Client: The target is a bacterial transcriptional accessory protein: MAFPLDPRDKIETFEFDPRVKTPEDLVTGMELPGIVTNITNFGAFVDIGVHQDGLVHISQLAYRFVKDPNEVVKLHQHVRVKVLEVDRRRHRISLTMKF

The starting nanobody, numbered sequentially along its chain, is: QVKLQESGGGLVQPGGSLRLSCASSVPSSSIVSYGWYRQAPGKQRELVAGISSAGSTVYADSVKGRFTISRDDAKNTVFLQMNSLTTEDTAVYYCNANLFWRGIASEYWGQGTQVTVSS

Modelled complex:
């Protein structure tokens, strides 16, 4: 006789880091939660809650060779990233998953 | 229209070296990633090396330690230094550039340059 599974067995939640709201709040070395918003052949774009996606370049996805970013990340995946560089003039946020 | 022009291919003996260049018609400041790909006869195009705008690099295992990708943003050019070449490196080599502008990613390819390593 089997009992039904408890629907409360697992709940996964996501919150952006409240320390940052705009790119101007970012500092090199910050570790932040993010959500993968786009995957391309050269990397993954990640929303970190600053109204501008950052890029995890394919070289920054893992400590191994990654020929296809889809091997490491999926669309809408919750990830942790570290800020490598913020170039406000070019509207670029460079992120890494290697830490 | 973005144009990528490869040069530096040719015929070389095993153990030799070549340096490939790829000139971009747009400023490298607009390019978030360059890549070198290769396609041998009867095979799929494969990533050889990539470099980000921040200078981070990636290499296929088959070329690591022998090939070096670099970029000179003042000259709008990406390079592939290929050392210790073997016949397995024979392929057409393609330059790839990826732009990200106002939320839109765009990908561009060069025409390719033949590299032939004769035994």
């Amino acid at each position: 006789m089997a009992f039904p599974l408890d629907p409360r067995d697992k709940i996964e939640t996501f919150e952006f880091d409240p320390r940052v709201k705009t790119p101007e709040d970012l500092v090199t070395g910050m570790e932040l939660p993010g959500i993968v918003t786009n995957i391309t052949n050269f990397g993954a774009f990640v929303d970190i809650g600053v109204h501008q996606d950052g890029l995890v370049h394919i070289s920054q996805l893992a400590y191994r060779f990654v020929k296809d970013p889809n091997e490491v990340v999926k669309l809408h995946q919750h990830v942790r990233v570290k800020v490598l560089e913020v170039d406000r003039r070019r509207h670029r946020i460079s992120l890494t998953m290697k830490f | 229209q973005v144009k990528l022009q490869e040069s530096g291919g040719g015929l070389v003996q095993p153990g030799g070296s070549l340096r490939l260049s790829c000139a971009s018609s747009v400023p490298s400041s607009s390019i978030v990633s360059y890549g070198w790909y290769r396609q041998a006869p009867g095979k799929q195009r494969e990533l050889v090396a990539g470099i980000s705008s921040a200078g981070s690099t990636v290499y296929a295992d088959s070329v690591k330690g022998r090939f070096t990708i670099s970029r000179d943003d003042a000259k709008n050019t990406v390079f592939l230094q290929m050392n210790s070449l073997t016949t397995e490196d024979t392929a057409v080599y393609y330059c790839n550039a990826n732009l990200f502008w106002r939320g839109i990613a765009s990908e561009y390819w060069g025409q390719g340059t033949q590299v032939t390593v004769s035994s």

Consultant: Every structure and binding outcome we discuss is a computed prediction, not a measurement.

Client: In the first round, does the binder change Y59D strengthen binding to the target?

Consultant: No, predicted binding gets much weaker. Y59, in CDR2, only grazes the target's F65, yet with aspartate there the binder has no reliable placement. Trading an aromatic ring for a negative charge is drastic, but so faint a contact does not explain the loss.

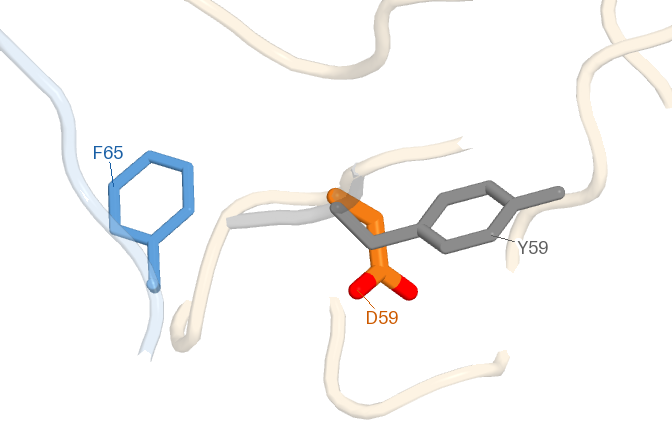
Y59D overlaid on the earlier pose near target F65, with the old side chain gray, the new one orange and target residues blue. The close-ups each come from a single predicted structure, whose polar contacts are dashed; the text counts only contacts that most of the models share.

Client: Should S56F be considered a gain-of-binding change?

Consultant: Yes, it is predicted to gain binding, and it becomes the incumbent, the design we build on. In CDR2, S56 hydrogen-bonds to the target's Q60 and rests against it. Phenylalanine gives up the bond, keeps the packing and also reaches the target's L84. Covering that nonpolar side chain probably outweighs the lost bond.

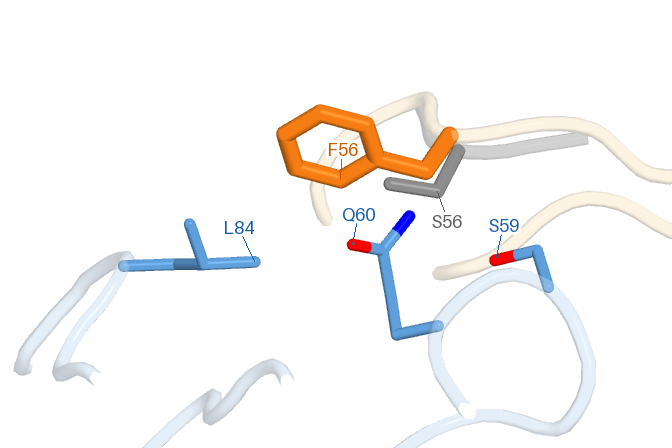
S56F beside target S59, Q60 and L84.

Client: With I31H, I51P and Y59N, is binding tightened or loosened?

Consultant: Greatly loosened, by the look of the prediction. I31 in CDR1 and I51 and Y59 in CDR2 just brush the target's R92, H57 and F65, respectively, and the variant finds no convincing pose. Proline may distort the strand leading into CDR2, though the three effects cannot be separated.

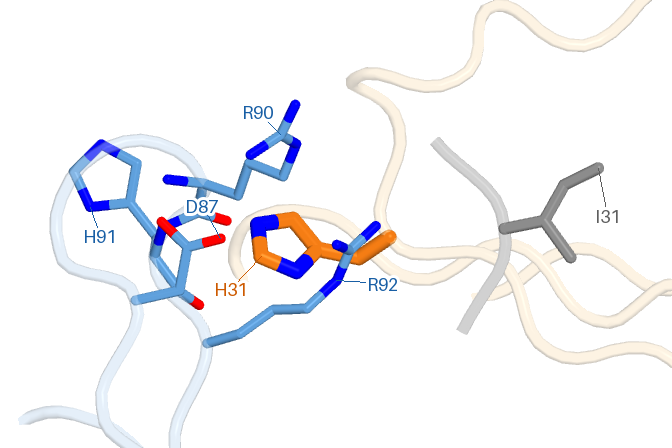
I31H overlaid on the earlier pose, near target D87, R90, H91 and R92.

Client: What happens to binding if we go with F56S, N98Q and F100R?

Consultant: Modelled binding gets much weaker. In the incumbent, F56 lies against the target's Q60 and L84, while N98 and F100 in CDR3 meet the target's F42 and F45. The variant cannot be placed with confidence. Removing two aromatic rings at once plausibly strips away too much nonpolar contact.

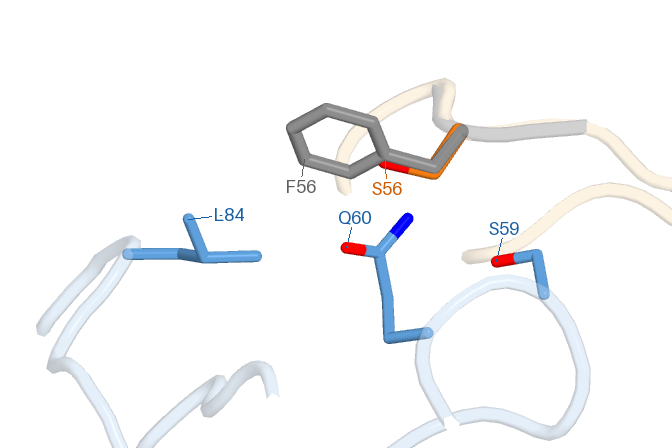
F56S overlaid on the earlier pose, near target S59, Q60 and L84.

Client: Could N96M cost the binder some of its grip?

Consultant: Yes, the predicted grip loosens sharply. N96, at the base of CDR3, makes only glancing contact with the target's N41, and methionine leaves no dependable pose. That contact explains little; the asparagine may instead help shape the loop.

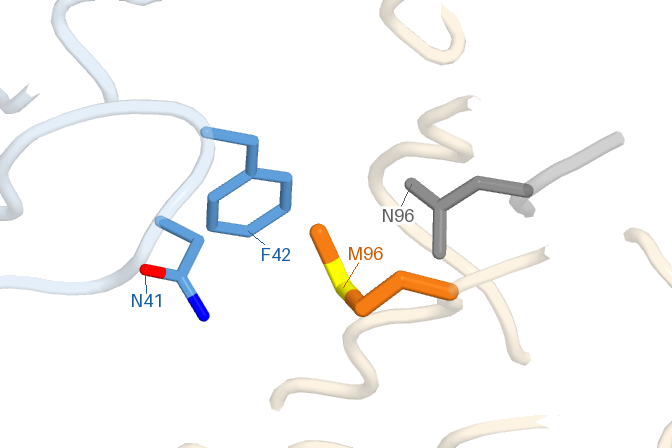
N96M beside target N41 and F42.

Client: Does combining I31T, I51E and A54S strengthen binding?

Consultant: No, computed binding gets far weaker. The original residues are all peripheral: I31 skims the target's R92, I51 its H57, and A54 in CDR2 its E85 and S94. No clear pose emerges afterward. A charge at the normally inward-facing position 51 could unsettle the nanobody, but that change is not isolated.

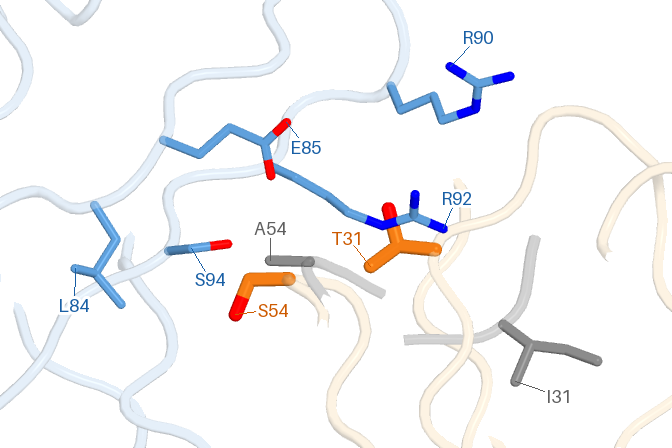
A54S and I31T overlaid on the earlier pose, near target L84, E85, R90, R92 and S94.

Client: Should S52K count as a gain-of-binding change?

Consultant: No, it is predicted to lose binding heavily. S52 in CDR2 sits against the target's H57, and with lysine the binding arrangement becomes uncertain. The likely reading is that this spot has little room for a long, charged side chain.

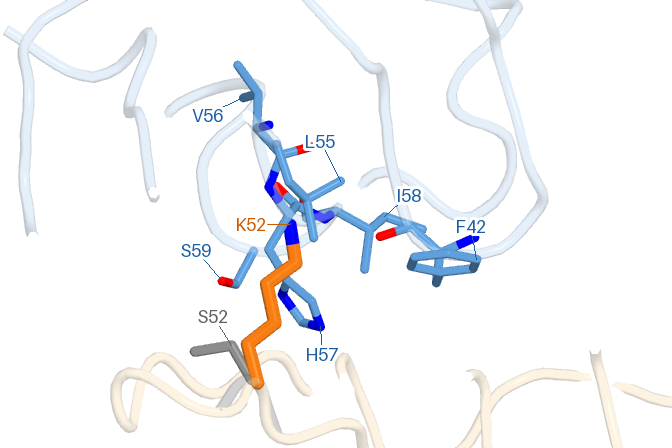
S52K overlaid on the earlier pose, near target F42, L55, H57 and S59.

Client: With V58T, is binding tightened or loosened?

Consultant: Tightened, going by the prediction, so V58T joins S56F in the incumbent. V58 in CDR2 touches the target's S59 and F65; threonine keeps only S59. A hydrogen bond from binder Y37 to target N41 also disappears. A hydroxyl may suit the polar neighbor, but the contacts do not account for the gain.

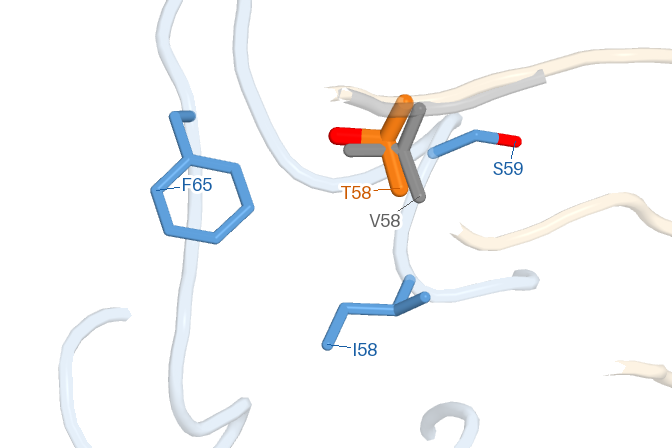
V58T beside target I58, S59 and F65.

Client: What happens if we go with S29N, S52T and N96D?

Consultant: Predicted binding gets much weaker. In CDR1, N29 keeps the backbone hydrogen bonds to the target's R90 and R92, but loses serine's additional bond and packing with R90. T52 still meets target H57, while D96 loses the faint contact with target N41. Elsewhere, binder A105 gains packing with target F45, and binder S33 loses it with target F42. The poorer fit at R90 may contribute, though no single change can be blamed.

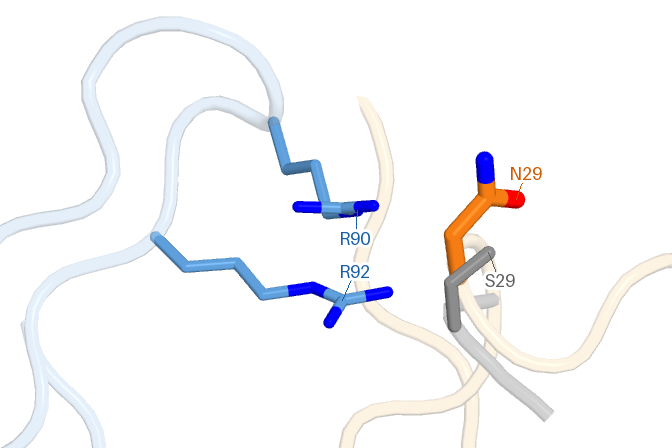
S29N beside target R90 and R92.

Client: Could N98R cost the binder some grip?

Consultant: Yes, the modelled grip loosens greatly. N98 rests against the target's F42, in a loop, and arginine leaves no trustworthy pose. A long, charged side chain probably fits poorly where a compact, neutral one meets that ring.

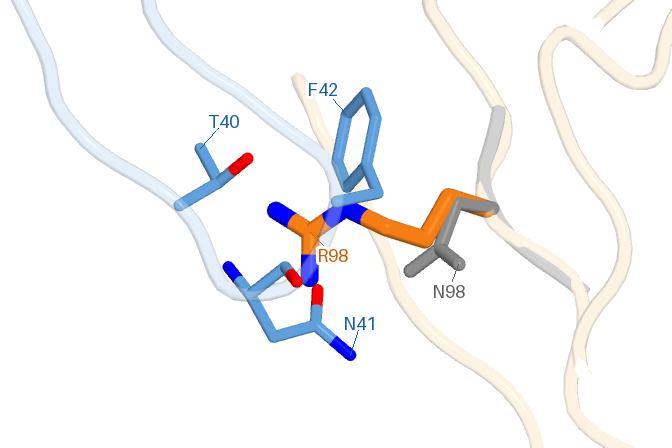
N98R overlaid on the earlier pose, near target T40, N41 and F42.

Client: Does F100Y strengthen binding?

Consultant: Yes, it strengthens predicted binding and enters the incumbent. Tyrosine lies against the target's F45, on a strand, as phenylalanine does. Binder Y37 regains its hydrogen bond to target N41, while binder S29 loses its backbone bond to target R90. The ring preserves the aromatic pairing, and the benefit may come from a small shift in how the binder sits.

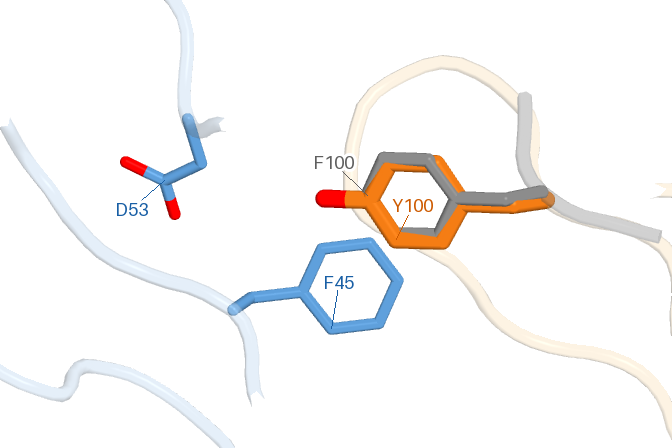
F100Y beside target F45 and D53.

Client: On this incumbent, should Y59D be considered a gain-of-binding change?

Consultant: No, it is about neutral for predicted binding, and the incumbent stays. Both tyrosine and aspartate only graze the target's F65. The same change is very damaging in the starting design, so its effect seems to depend on the rest of the binder.

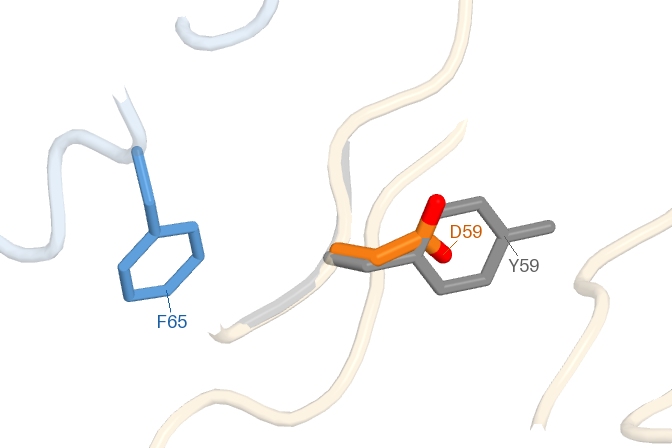
Y59D beside target F65.

Client: With G50A, T58S and Y59L, is binding tightened or loosened?

Consultant: Tightened, the prediction suggests, and all three CDR2 changes pass into the incumbent. G50 brushes the target's H57, and alanine adds a light touch on its I58. Binder S58 keeps threonine's contact with target S59, and binder L59 stays marginal at target F65. The added methyl at 50 might fill a small gap, but the contacts hardly differ and no change earns the credit alone.

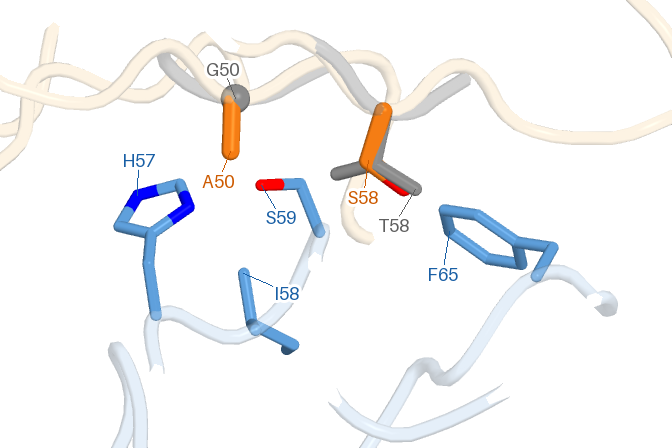
T58S and G50A beside target H57, I58, S59 and F65.

Client: What happens to binding with S52N?

Consultant: It is predicted to get weaker. Asparagine sits against the target's H57 just as serine does, so no lost contact explains the drop. As with lysine, I suspect the larger side chain is harder to accommodate.

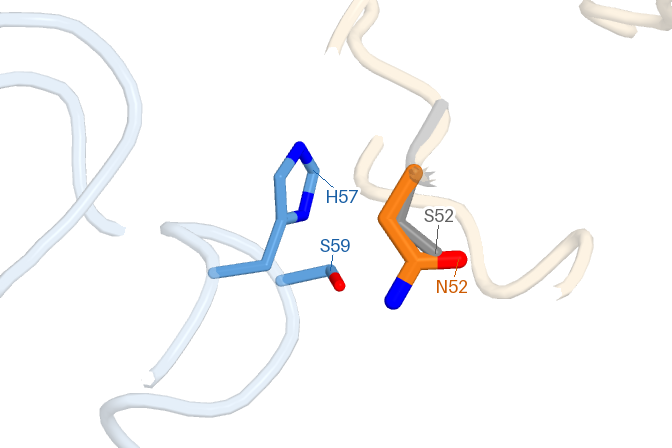
S52N beside target H57 and S59.

Client: Could F56Y, N98D and Y100K cost the binder some grip?

Consultant: Yes, the expected grip loosens severely. The incumbent's F56 meets the target's Q60 and L84, N98 its F42, and Y100 its F45; the variant has no credible placement. Putting charges against two phenylalanines is a plausible cause, and F56Y cannot be judged separately.

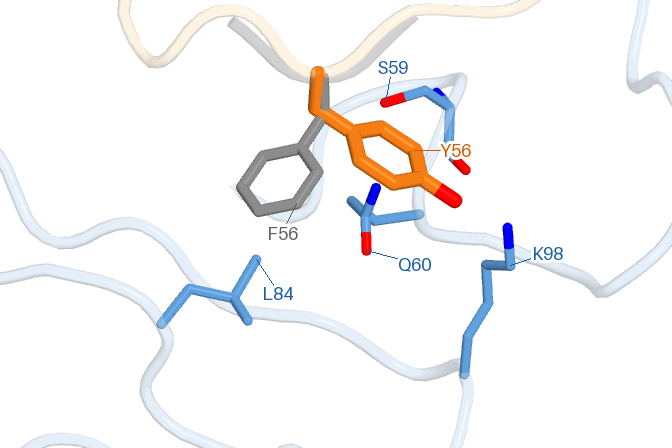
F56Y overlaid on the earlier pose, near target S59, Q60, L84 and K98.

Client: Does combining F56S, L59Y and N98Q strengthen binding?

Consultant: No, computed binding gets much weaker. Binder S56 hydrogen-bonds to the target's S59 and Q60 but gives up the ring's packing with Q60 and L84. Binder Y59, like leucine, only skims target F65. Q98 keeps the contact with target F42 and adds packing and a hydrogen bond with its T40, while binder V32 picks up target L55. New hydrogen bonds evidently guarantee nothing. The lost ring or the longer side chain at 98 could each be responsible.

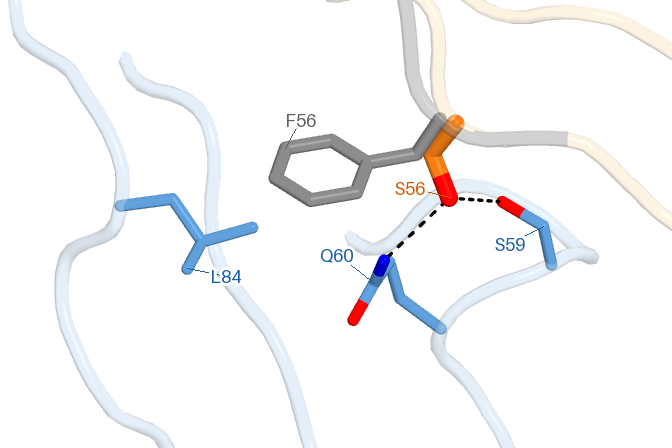
F56S beside target S59, Q60 and L84.

Client: Should S52Y with W101V and A105F be considered a gain-of-binding variant?

Consultant: No, it suffers a large predicted loss. S52 sits against the target's H57, while in CDR3, W101 grazes the target's H91 and A105 rests on its F42. The variant has no reliable pose. Two large rings replacing small residues may crowd the interface, though losing the tryptophan could matter too.

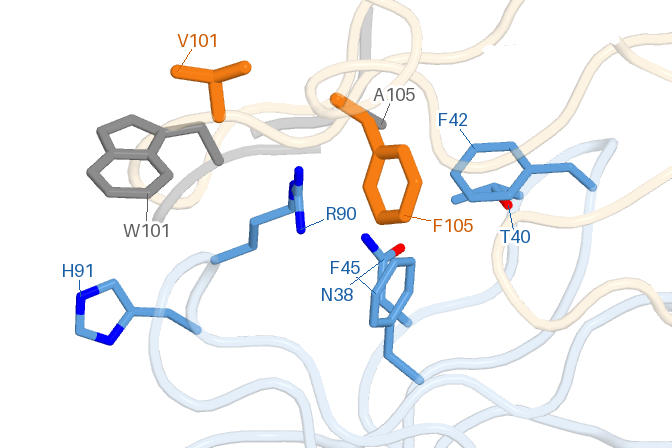
A105F and W101V overlaid on the earlier pose, near target T40, F42, F45 and H91.

Client: Which design comes out best overall?

Consultant: The incumbent carrying G50A, S56F, V58S, Y59L and F100Y relative to the start. It is predicted to bind far better than the starting nanobody, with a confidently modelled interface: QVKLQESGGGLVQPGGSLRLSCASSVPSSSIVSYGWYRQAPGKQRELVAAISSAGFTSLADSVKGRFTISRDDAKNTVFLQMNSLTTEDTAVYYCNANLYWRGIASEYWGQGTQVTVSS

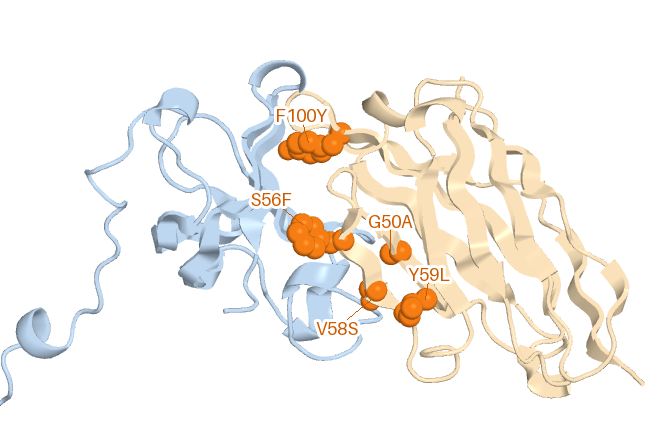
The final complex, with the target pale blue, the binder pale orange and side chains that differ from the start as orange spheres.

Client: So what does this target want from a binder?

Consultant: The predictions favor covering its nonpolar side chains. Two aromatic choices each help as single changes: phenylalanine at binder position 56, against target Q60 and L84, and tyrosine at 100, against target F45. The target's F42 is surrounded by the binder's compact V32, S33, N98 and A105, and its F65 by framework residues L47 and A60. Hydrogen bonds link binder S29, S33 and E107 to target R92, H57 and N41, respectively.

Near the target's H57 and S59, the predictions favor small binder residues: serine at 52 and threonine or serine at 58. Serine at 58, alanine at 50 and leucine at 59 are supported only as a group.

They disfavor larger residues at binder position 52, methionine at 96 and arginine at 98. Less certainly, since the evidence comes from combined changes, they argue against replacing I51, removing the ring at 56 or putting a charge at 100.